A binder for this site on the Rhodobacterales medium-chain acyl-[acyl-carrier-protein] hydrolase faces a mixed chemical problem. Leucine, isoleucine and phenylalanine side chains lie among glutamates, while nearby loops present arginines and bare backbone. Covering the oily parts can also strip water from polar neighbors, which then need new partners.

Target sequence: MSDARLICLPPAGAGPSLFRPWIAADARVEAPGLPGREGRFREPPAPDFDTLADRLAGELAPRLPPRYALFGYSMGGALAALLAERLARRGLPGPEALFVLGAHAPCRLGEGVARLHALDSAAFWAEIARLGGTPREILASPELRELFEPALRADFRLCAEFRPAPGAPRLACPVHVFLGEEDPLVGPDCLADWQASTDGPVRLHPIGGGHMLPPPAFAALHGRIRSLWAQP

Starting minibinder, 85 residues: MIRTYTYVSDDWLDEAERLFEAVLQMGWFNGEEIITDDPDNYTKIRRNGERSLTLEVRGGRATVTYITPDRTIILNFLSPDYRRR

Here is the predicted structure of the unmutated complex.
């Protein structure tokens, strides 16, 4: 019971430190490192989304908790679904639930952002600003935009280039879809794709805001997930 | 590579602190370390491997420093009344 884990995956351009407030509030939360970022900077980044999912599954498999759930934010939602698929291919237990925020199912990954990685910097940052949630101080600083731009572009390229394999196994767990009411990228039509991805129920949880949540709303989301994944 | 930028404004400290917090919100750090408790001067550091983010406040100057293996960015936020010695 106390060994259950919520395994969290970040959006494009972000690292696992995004989940620090959740980890500080709940010892069951973990956010695995991603190759090529933060403490794993010296490792080559994954060349494609399938390789990223395979590497994460391989790293998680030997230490997979007996009970776990997955959370994925935007790109991280599709990554969480692919991670569960890779674990199932290894004969390992599936998650008890999948929670996603502002996320297309893998079959539509990259929709609405497929050309983003190829835009010039001005057009690129105009689109990032439209998505919402990026701090105003970053958007207003050419120096900080230049710093974060390569990682953001690399992750959007992975999304744009991803092609789902036919016949992928379905999840067996409930999928909880959190969706910003003003999200310009992901609308309620994503529910049909998530339902096609699992044999479990799919539930929509509308929230205020756009594609990326401001920090107070993101912090509050953790409490809703804890409530939805309460012990029997 | 090292790049240094300097800004002067009446809101110099608030701007530096908001920028430091905004960089934290991008989720690139998983550590925390506070080096000084001086009530008139302080430093906050977040370190993750070879990268670090520092806010250093001394007198009428606040400096935000971002270090990665391939670059260092130094942002100075000065009070309009700042007198460098």
């Amino acid at each position: 019971m106390s060994d259950a884990r919520l395994i969290c995956l970040p959006p494009a351009g972000a690292g696992p430190s995004l989940f620090r407030p959740w980890i500080a509030a709940d010892a069951r939360v973990e956010a695995p490192g991603l190759p090529g970022r933060e403490g794993r900077f010296r490792e080559p980044p994954a060349p494609d989304f399938d390789t990223l999912a395979d590497r994460l599954a391989g790293e998680l498999a030997p230490r997979l908790p007996p009970r776990y759930a997955l959370f994925g934010y935007s790109m991280g939602g599709a990554l969480a679904a692919l991670l569960a698929e890779r674990l199932a291919r290894r004969g390992l237990p599936g998650p008890e639930a999948l929670f996603v925020l502002g996320a297309h199912a893998p079959c539509r990954l990259g929709e609405g952002v497929a050309r983003l990685h190829a835009l010039d910097s001005a057009a690129f940052w105009a689109e990032i600003a439209r998505l919402g949630g990026t701090p105003r101080e970053i958007l207003a600083s050419p120096e900080l935009r230049e710093l974060f731009e390569p990682a953001l572009r690399a992750d959007f390229r992975l999304c744009a280039e991803f092609r789902p394999a036919p016949g992928a196994p379905r999840l067996a767990c409930p999928v909880h879809v959190f969706l910003g009411e003003e999200d310009p990228l992901v609308g309620p039509d994503c529910l049909a794709d998530w339902q096609a991805s699992t044999d479990g129920p799919v539930r929509l949880h509308p929230i205020g805001g756009g594609h990326m949540l401001p920090p107070p709303a993101f912090a509050a989301l953790h409490g809703r997930i804890r409530s939805l994944w309460a012990q029997p | 590579m090292i790049r240094t930028y300097t800004y002067v404004s009446d809101d110099w400290l608030d701007e530096a602190e908001r920028l430091f917090e905004a960089v934290l919100q991008m989720g690139w750090f998983n550590g925390e370390e506070i080096i000084t408790d001086d009530p008139d001067n302080y430093t906050k550091i977040r370190r993750n491997g070879e990268r670090s983010l520092t806010l250093e406040v001394r007198g009428g100057r606040a400096t935000v420093t971002y270090i990665t293996p391939d670059r260092t960015i130094i942002l100075n936020f000065l009070s309009p009344d700042y007198r460098r010695r």

The structures and effects on binding described here are a structure prediction model's informed guesses, and none has been measured.

The first round makes R51L in strand 4 of the binder, and in silico, affinity improves greatly over the start. The arginine only grazes target E38 and F41, whereas leucine packs against both. Binder W28 also gains packing on target A14, R37 and E38. A compact nonpolar side chain probably fits this loop better and helps the tryptophan settle. R51L is carried forward.

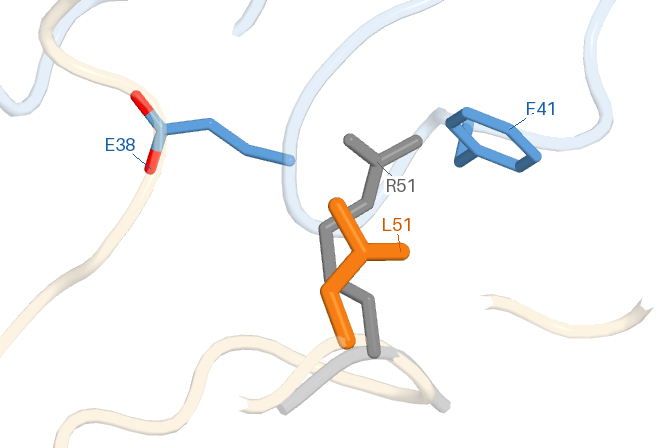
R51L, with the old side chain in gray, the new one in orange, and target E38 and F41 in blue. Each close-up shows one of several predicted models, with close polar atoms joined by dashes; the discussion ignores those that don't recur across predictions.

Next comes L75F in strand 6, and predicted affinity stays about the same. The leucine has no lasting contact with the target, and the larger ring just brushes target S141 and E143. Binder Y5 gains a hydrogen bond to target E143, but binder G27 loses its backbone bond to target G15, so the changes may cancel. The edit is set aside.

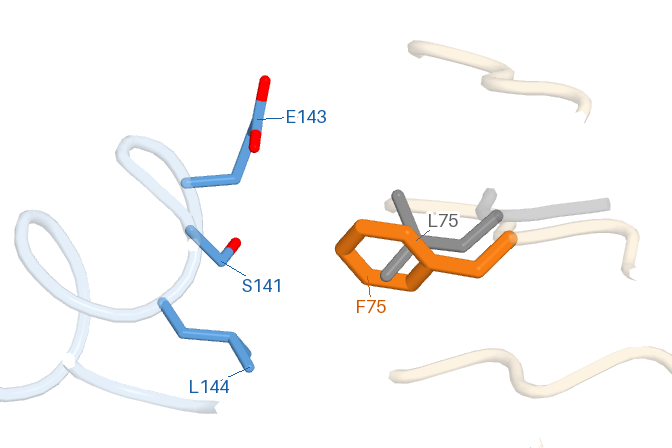
L75F with target S141, E143 and L144.

Once M26I is introduced in helix 1, the modelled interaction weakens. Both side chains rest on target I138 and F148, and I26 even adds a backbone hydrogen bond to target G15, though binder W28 loses its packing on target E38. Flexible methionine may follow this hydrophobic surface better than isoleucine, which branches close to the backbone. M26 stays.

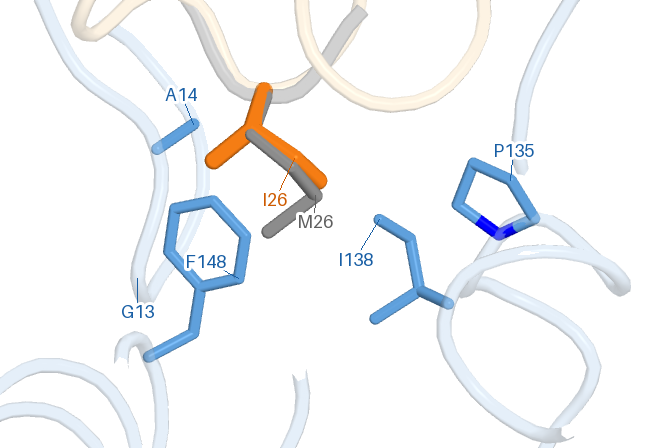
M26I with target G13, A14, P135, I138 and F148.

From what the model says, G27H, in the loop after helix 1, likely diminishes binding by a large margin. The glycine makes a backbone-to-backbone hydrogen bond with target G15. Histidine's backbone bonds to target S17 instead, and neighboring binder W28 comes away from target A14, R37 and F41. With no side chain, glycine presumably allows a close approach or a backbone shape that seats the tryptophan. G27 is retained.

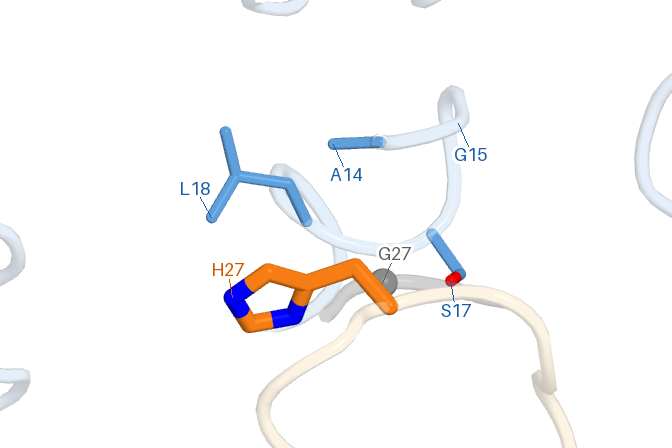
G27H with target A14, G15, S17 and L18.

The computed effect of Y66V, in strand 5, is favorable. Tyrosine lies against target L144 and L147 and hydrogen-bonds to the backbone of target E143, while valine hardly reaches the leucines. Those losses do not explain the gain, but binder R71 now packs against target L147, so removing the ring may let neighboring residues fit better. Y66V joins the best design so far.

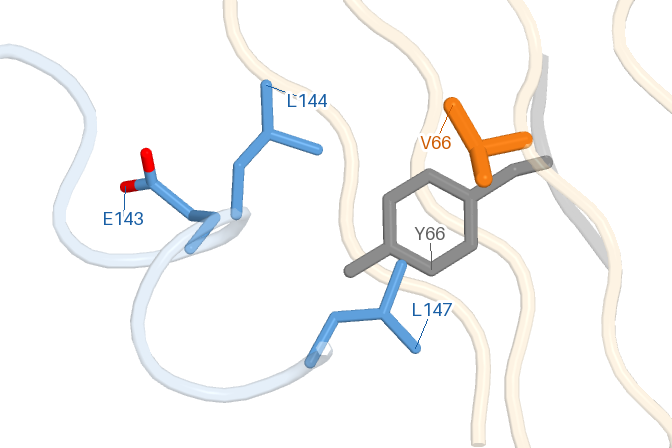
Y66V with target E143, L144 and L147.

In silico, the loop edit D70M leaves affinity on par with the best design so far. Aspartate leans on target F41, whereas methionine finds no stable partner, and binder T68 also loses contact with that ring. Added hydrophobicity seems to bring little when the side chain does not settle on the target. The binder keeps D70.

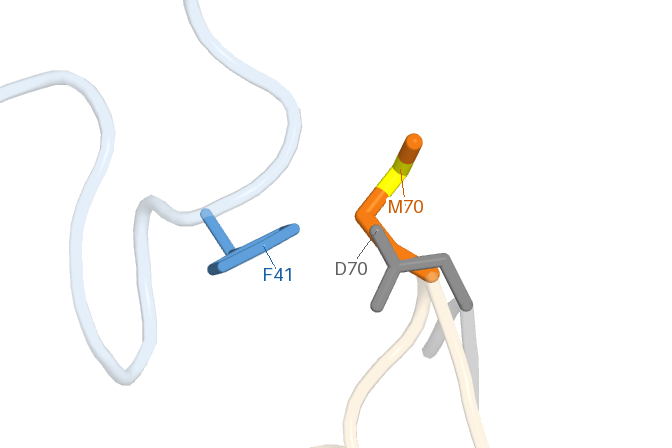
D70M with target F41.

Predicted affinity for R18T, in helix 1, is essentially unchanged. Arginine forms a salt bridge with target E137 but also sits near the positive charge of target R136. Threonine still packs on the glutamate while giving up both the attraction and the repulsion, which may roughly balance. The edit is not kept.

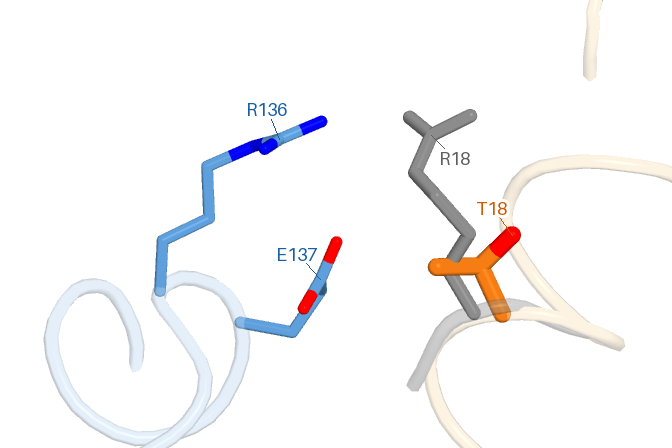
R18T with target R136 and E137.

With V23A in the same helix, the modelled interaction persists at about the same strength. Valine packs against target L144, while alanine only skims target I138, L144 and F148. Binder L75 picks up contact with target E143 and L144, perhaps making up for the smaller side chain. V23 remains.

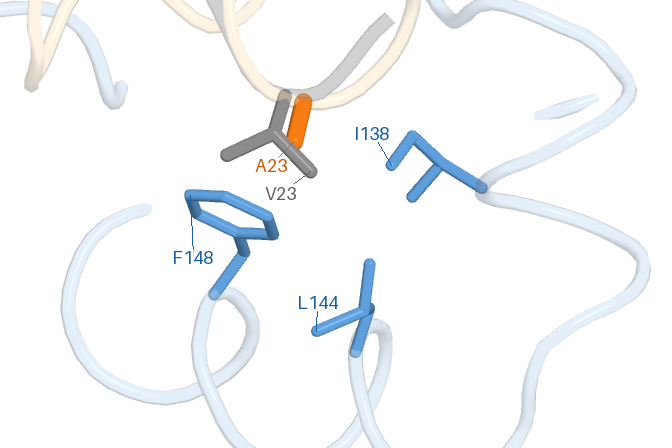
V23A with target I138, L144 and F148.

The model suggests that T68V, in strand 5, has little effect on binding. Replacing the hydroxyl with a methyl preserves packing on target F41 and adds target L147, and binder R3 gains a salt bridge with target E146. The contacts do not explain why these additions bring no predicted benefit. The threonine stays.

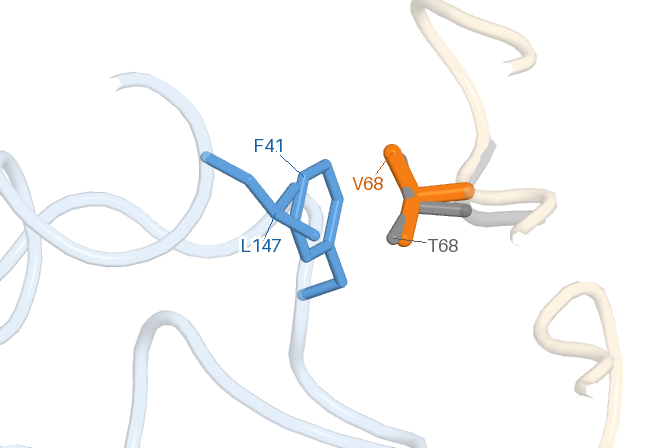
T68V with target F41 and L147.

The predicted effect of E33K, in strand 2, is neutral. Neither glutamate nor lysine holds a steady contact with the target, which probably explains why even a charge reversal is tolerated. The best design so far is unchanged.

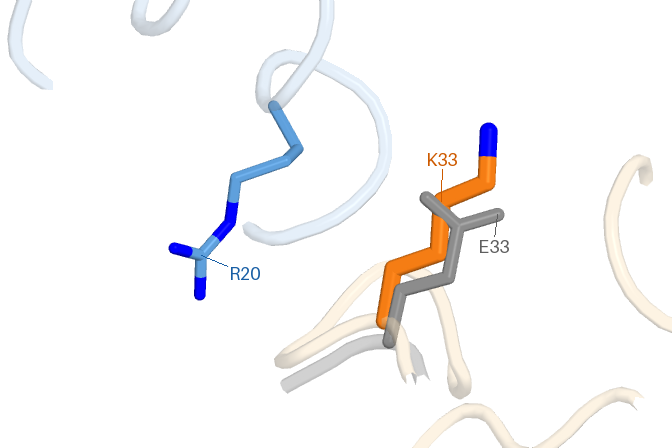
E33K with target R20.

For F29I, in the loop after helix 1, computed affinity declines relative to the best design so far. The phenylalanine's backbone hydrogen-bonds to target S17, whereas isoleucine makes only glancing contact there. A side chain can influence where its own backbone lies, and the branched isoleucine may pull this loop out of position. F29 is retained.

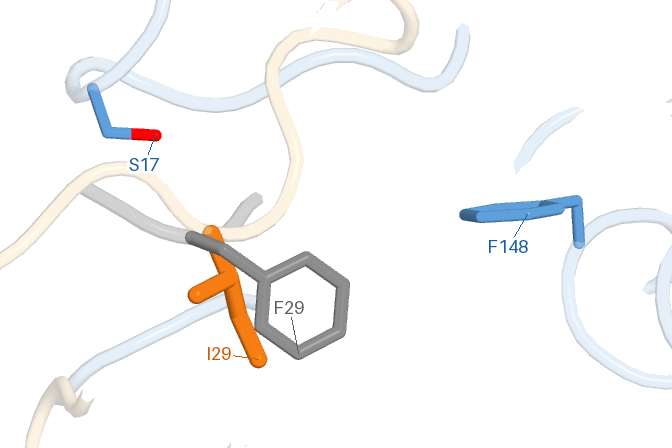
F29I with target S17 and F148.

The next round pairs T68L in strand 5 with R71K in strand 6, and predicted affinity goes down. Binder position 68 shifts from target F41 to L147, which the lysine also contacts, as the arginine did. Binder W28 loses its hold on target L147, and binder I73 leaves target E143. Crowding around the target leucine is a possible cause, but neither edit can be blamed alone. Both are dropped.

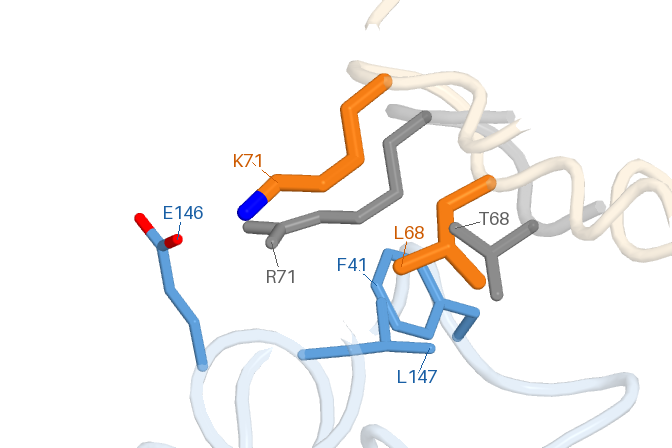
T68L and R71K with target F41, E146 and L147.

Once Y5Q in strand 1 and L75F in strand 6 are introduced together, the modelled interaction strengthens. Glutamine keeps the tyrosine's packing on target E143 and adds a hydrogen bond to it. Phenylalanine rests on target L144, where the binder's leucine had no steady contact. L75F alone was neutral before Y66V was in place, and Y5Q is not tested alone, so the credit cannot be divided. The pair plausibly suits adjacent polar and oily spots on the target helix, and both edits are carried forward.

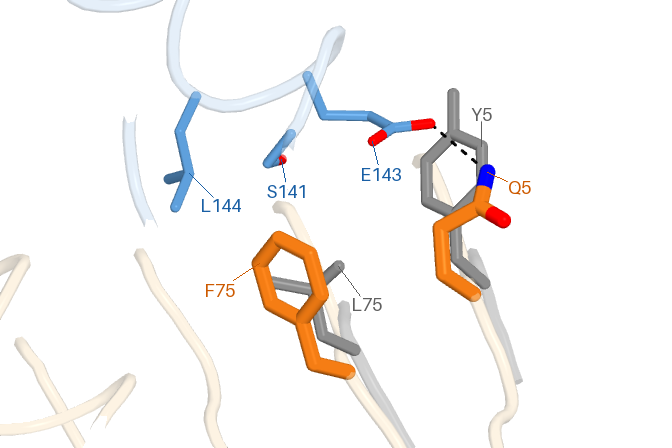
Y5Q and L75F with target S141, E143 and L144.

According to the model, the loop edit N30D likely leaves binding much as it is. Asparagine packs on target S17 and bonds to it through the backbone, whereas aspartate forms a salt bridge with target R20. The loop's backbone bonds also rearrange, with binder M26 taking over target G15 from binder G27. This looks like an even trade, and N30 stays.

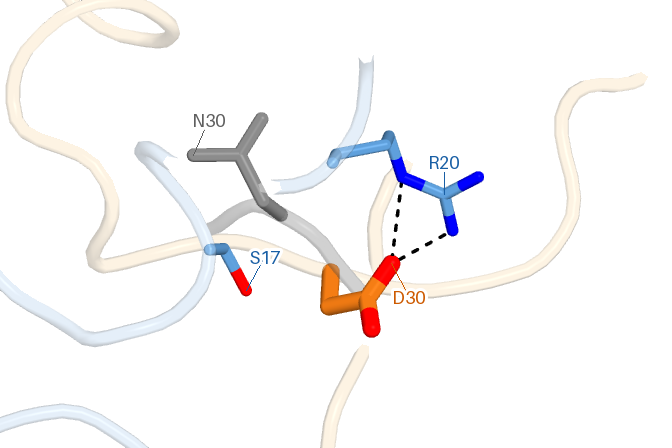
N30D with target S17 and R20, the old binder laid onto the new pose.

The expected effect of N48K, in strand 3, is neutral. In the best design so far, the asparagine only brushes target S17 and E38, and lysine makes no lasting contact at all. An opposite charge nearby is apparently not enough to secure a salt bridge. The edit is left out.

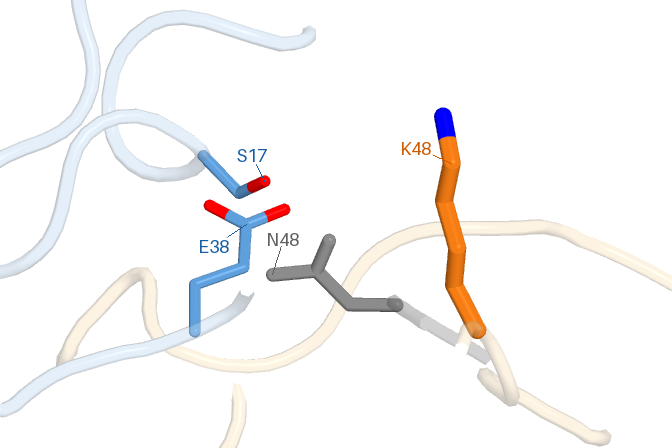
N48K with target S17 and E38.

In silico, the loop variant G31W is level with the best design so far. Glycine scarcely touches target R20, while tryptophan packs against it. Aromatic rings often pair well with arginine, but this contact may be too exposed to add much. G31 remains.

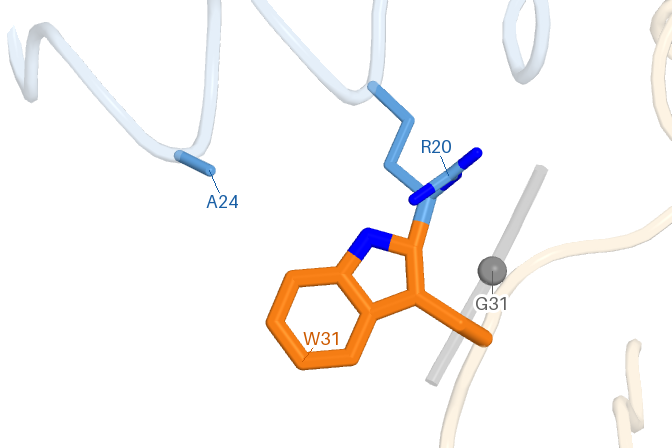
G31W with target R20 and A24.

The best design overall carries Y5Q, R51L, Y66V and L75F. It is predicted to bind far better than the start, and the model is confident in its interface.

Final sequence: MIRTQTYVSDDWLDEAERLFEAVLQMGWFNGEEIITDDPDNYTKIRRNGELSLTLEVRGGRATVTVITPDRTIIFNFLSPDYRRR

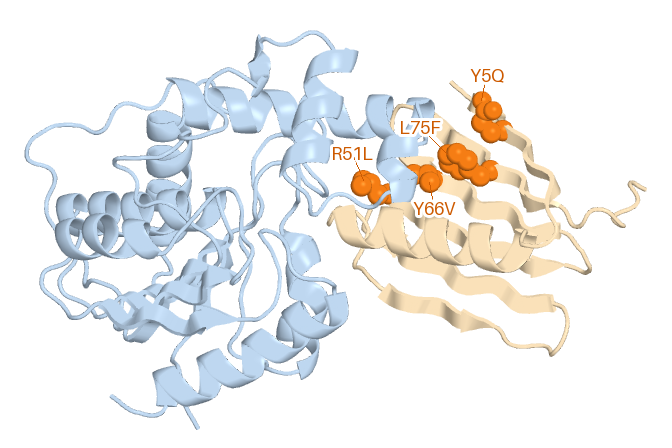
The final complex, with the target in pale blue, the binder in pale orange, and the side chains changed by Y5Q, R51L, Y66V and L75F as orange spheres.

The predictions favor a binder built around positions 26 to 30. Flexible M26 covers target I138 and F148, and G27 brings the backbone up to target G15. Binder W28 hydrogen-bonds to the backbone of target G13 while packing on target A14, L147 and F148. Aromatic F29 also meets target F148, and polar N30 engages target S17.

Around this core, the model prefers leucine to arginine at binder position 51, against target E38, and valine to tyrosine at 66. It also favors a hydrogen-bonding glutamine at 5 combined with phenylalanine at 75, facing target E143 and L144.

The predictions argue against histidine in place of the glycine at 27, isoleucine at 26 or 29, and the combination of T68L with R71K. The single edits tried at binder positions 18, 23, 30, 31, 33, 48, 68 and 70 leave computed affinity about level, so an extra contact or salt bridge is not in itself a reason to expect tighter binding.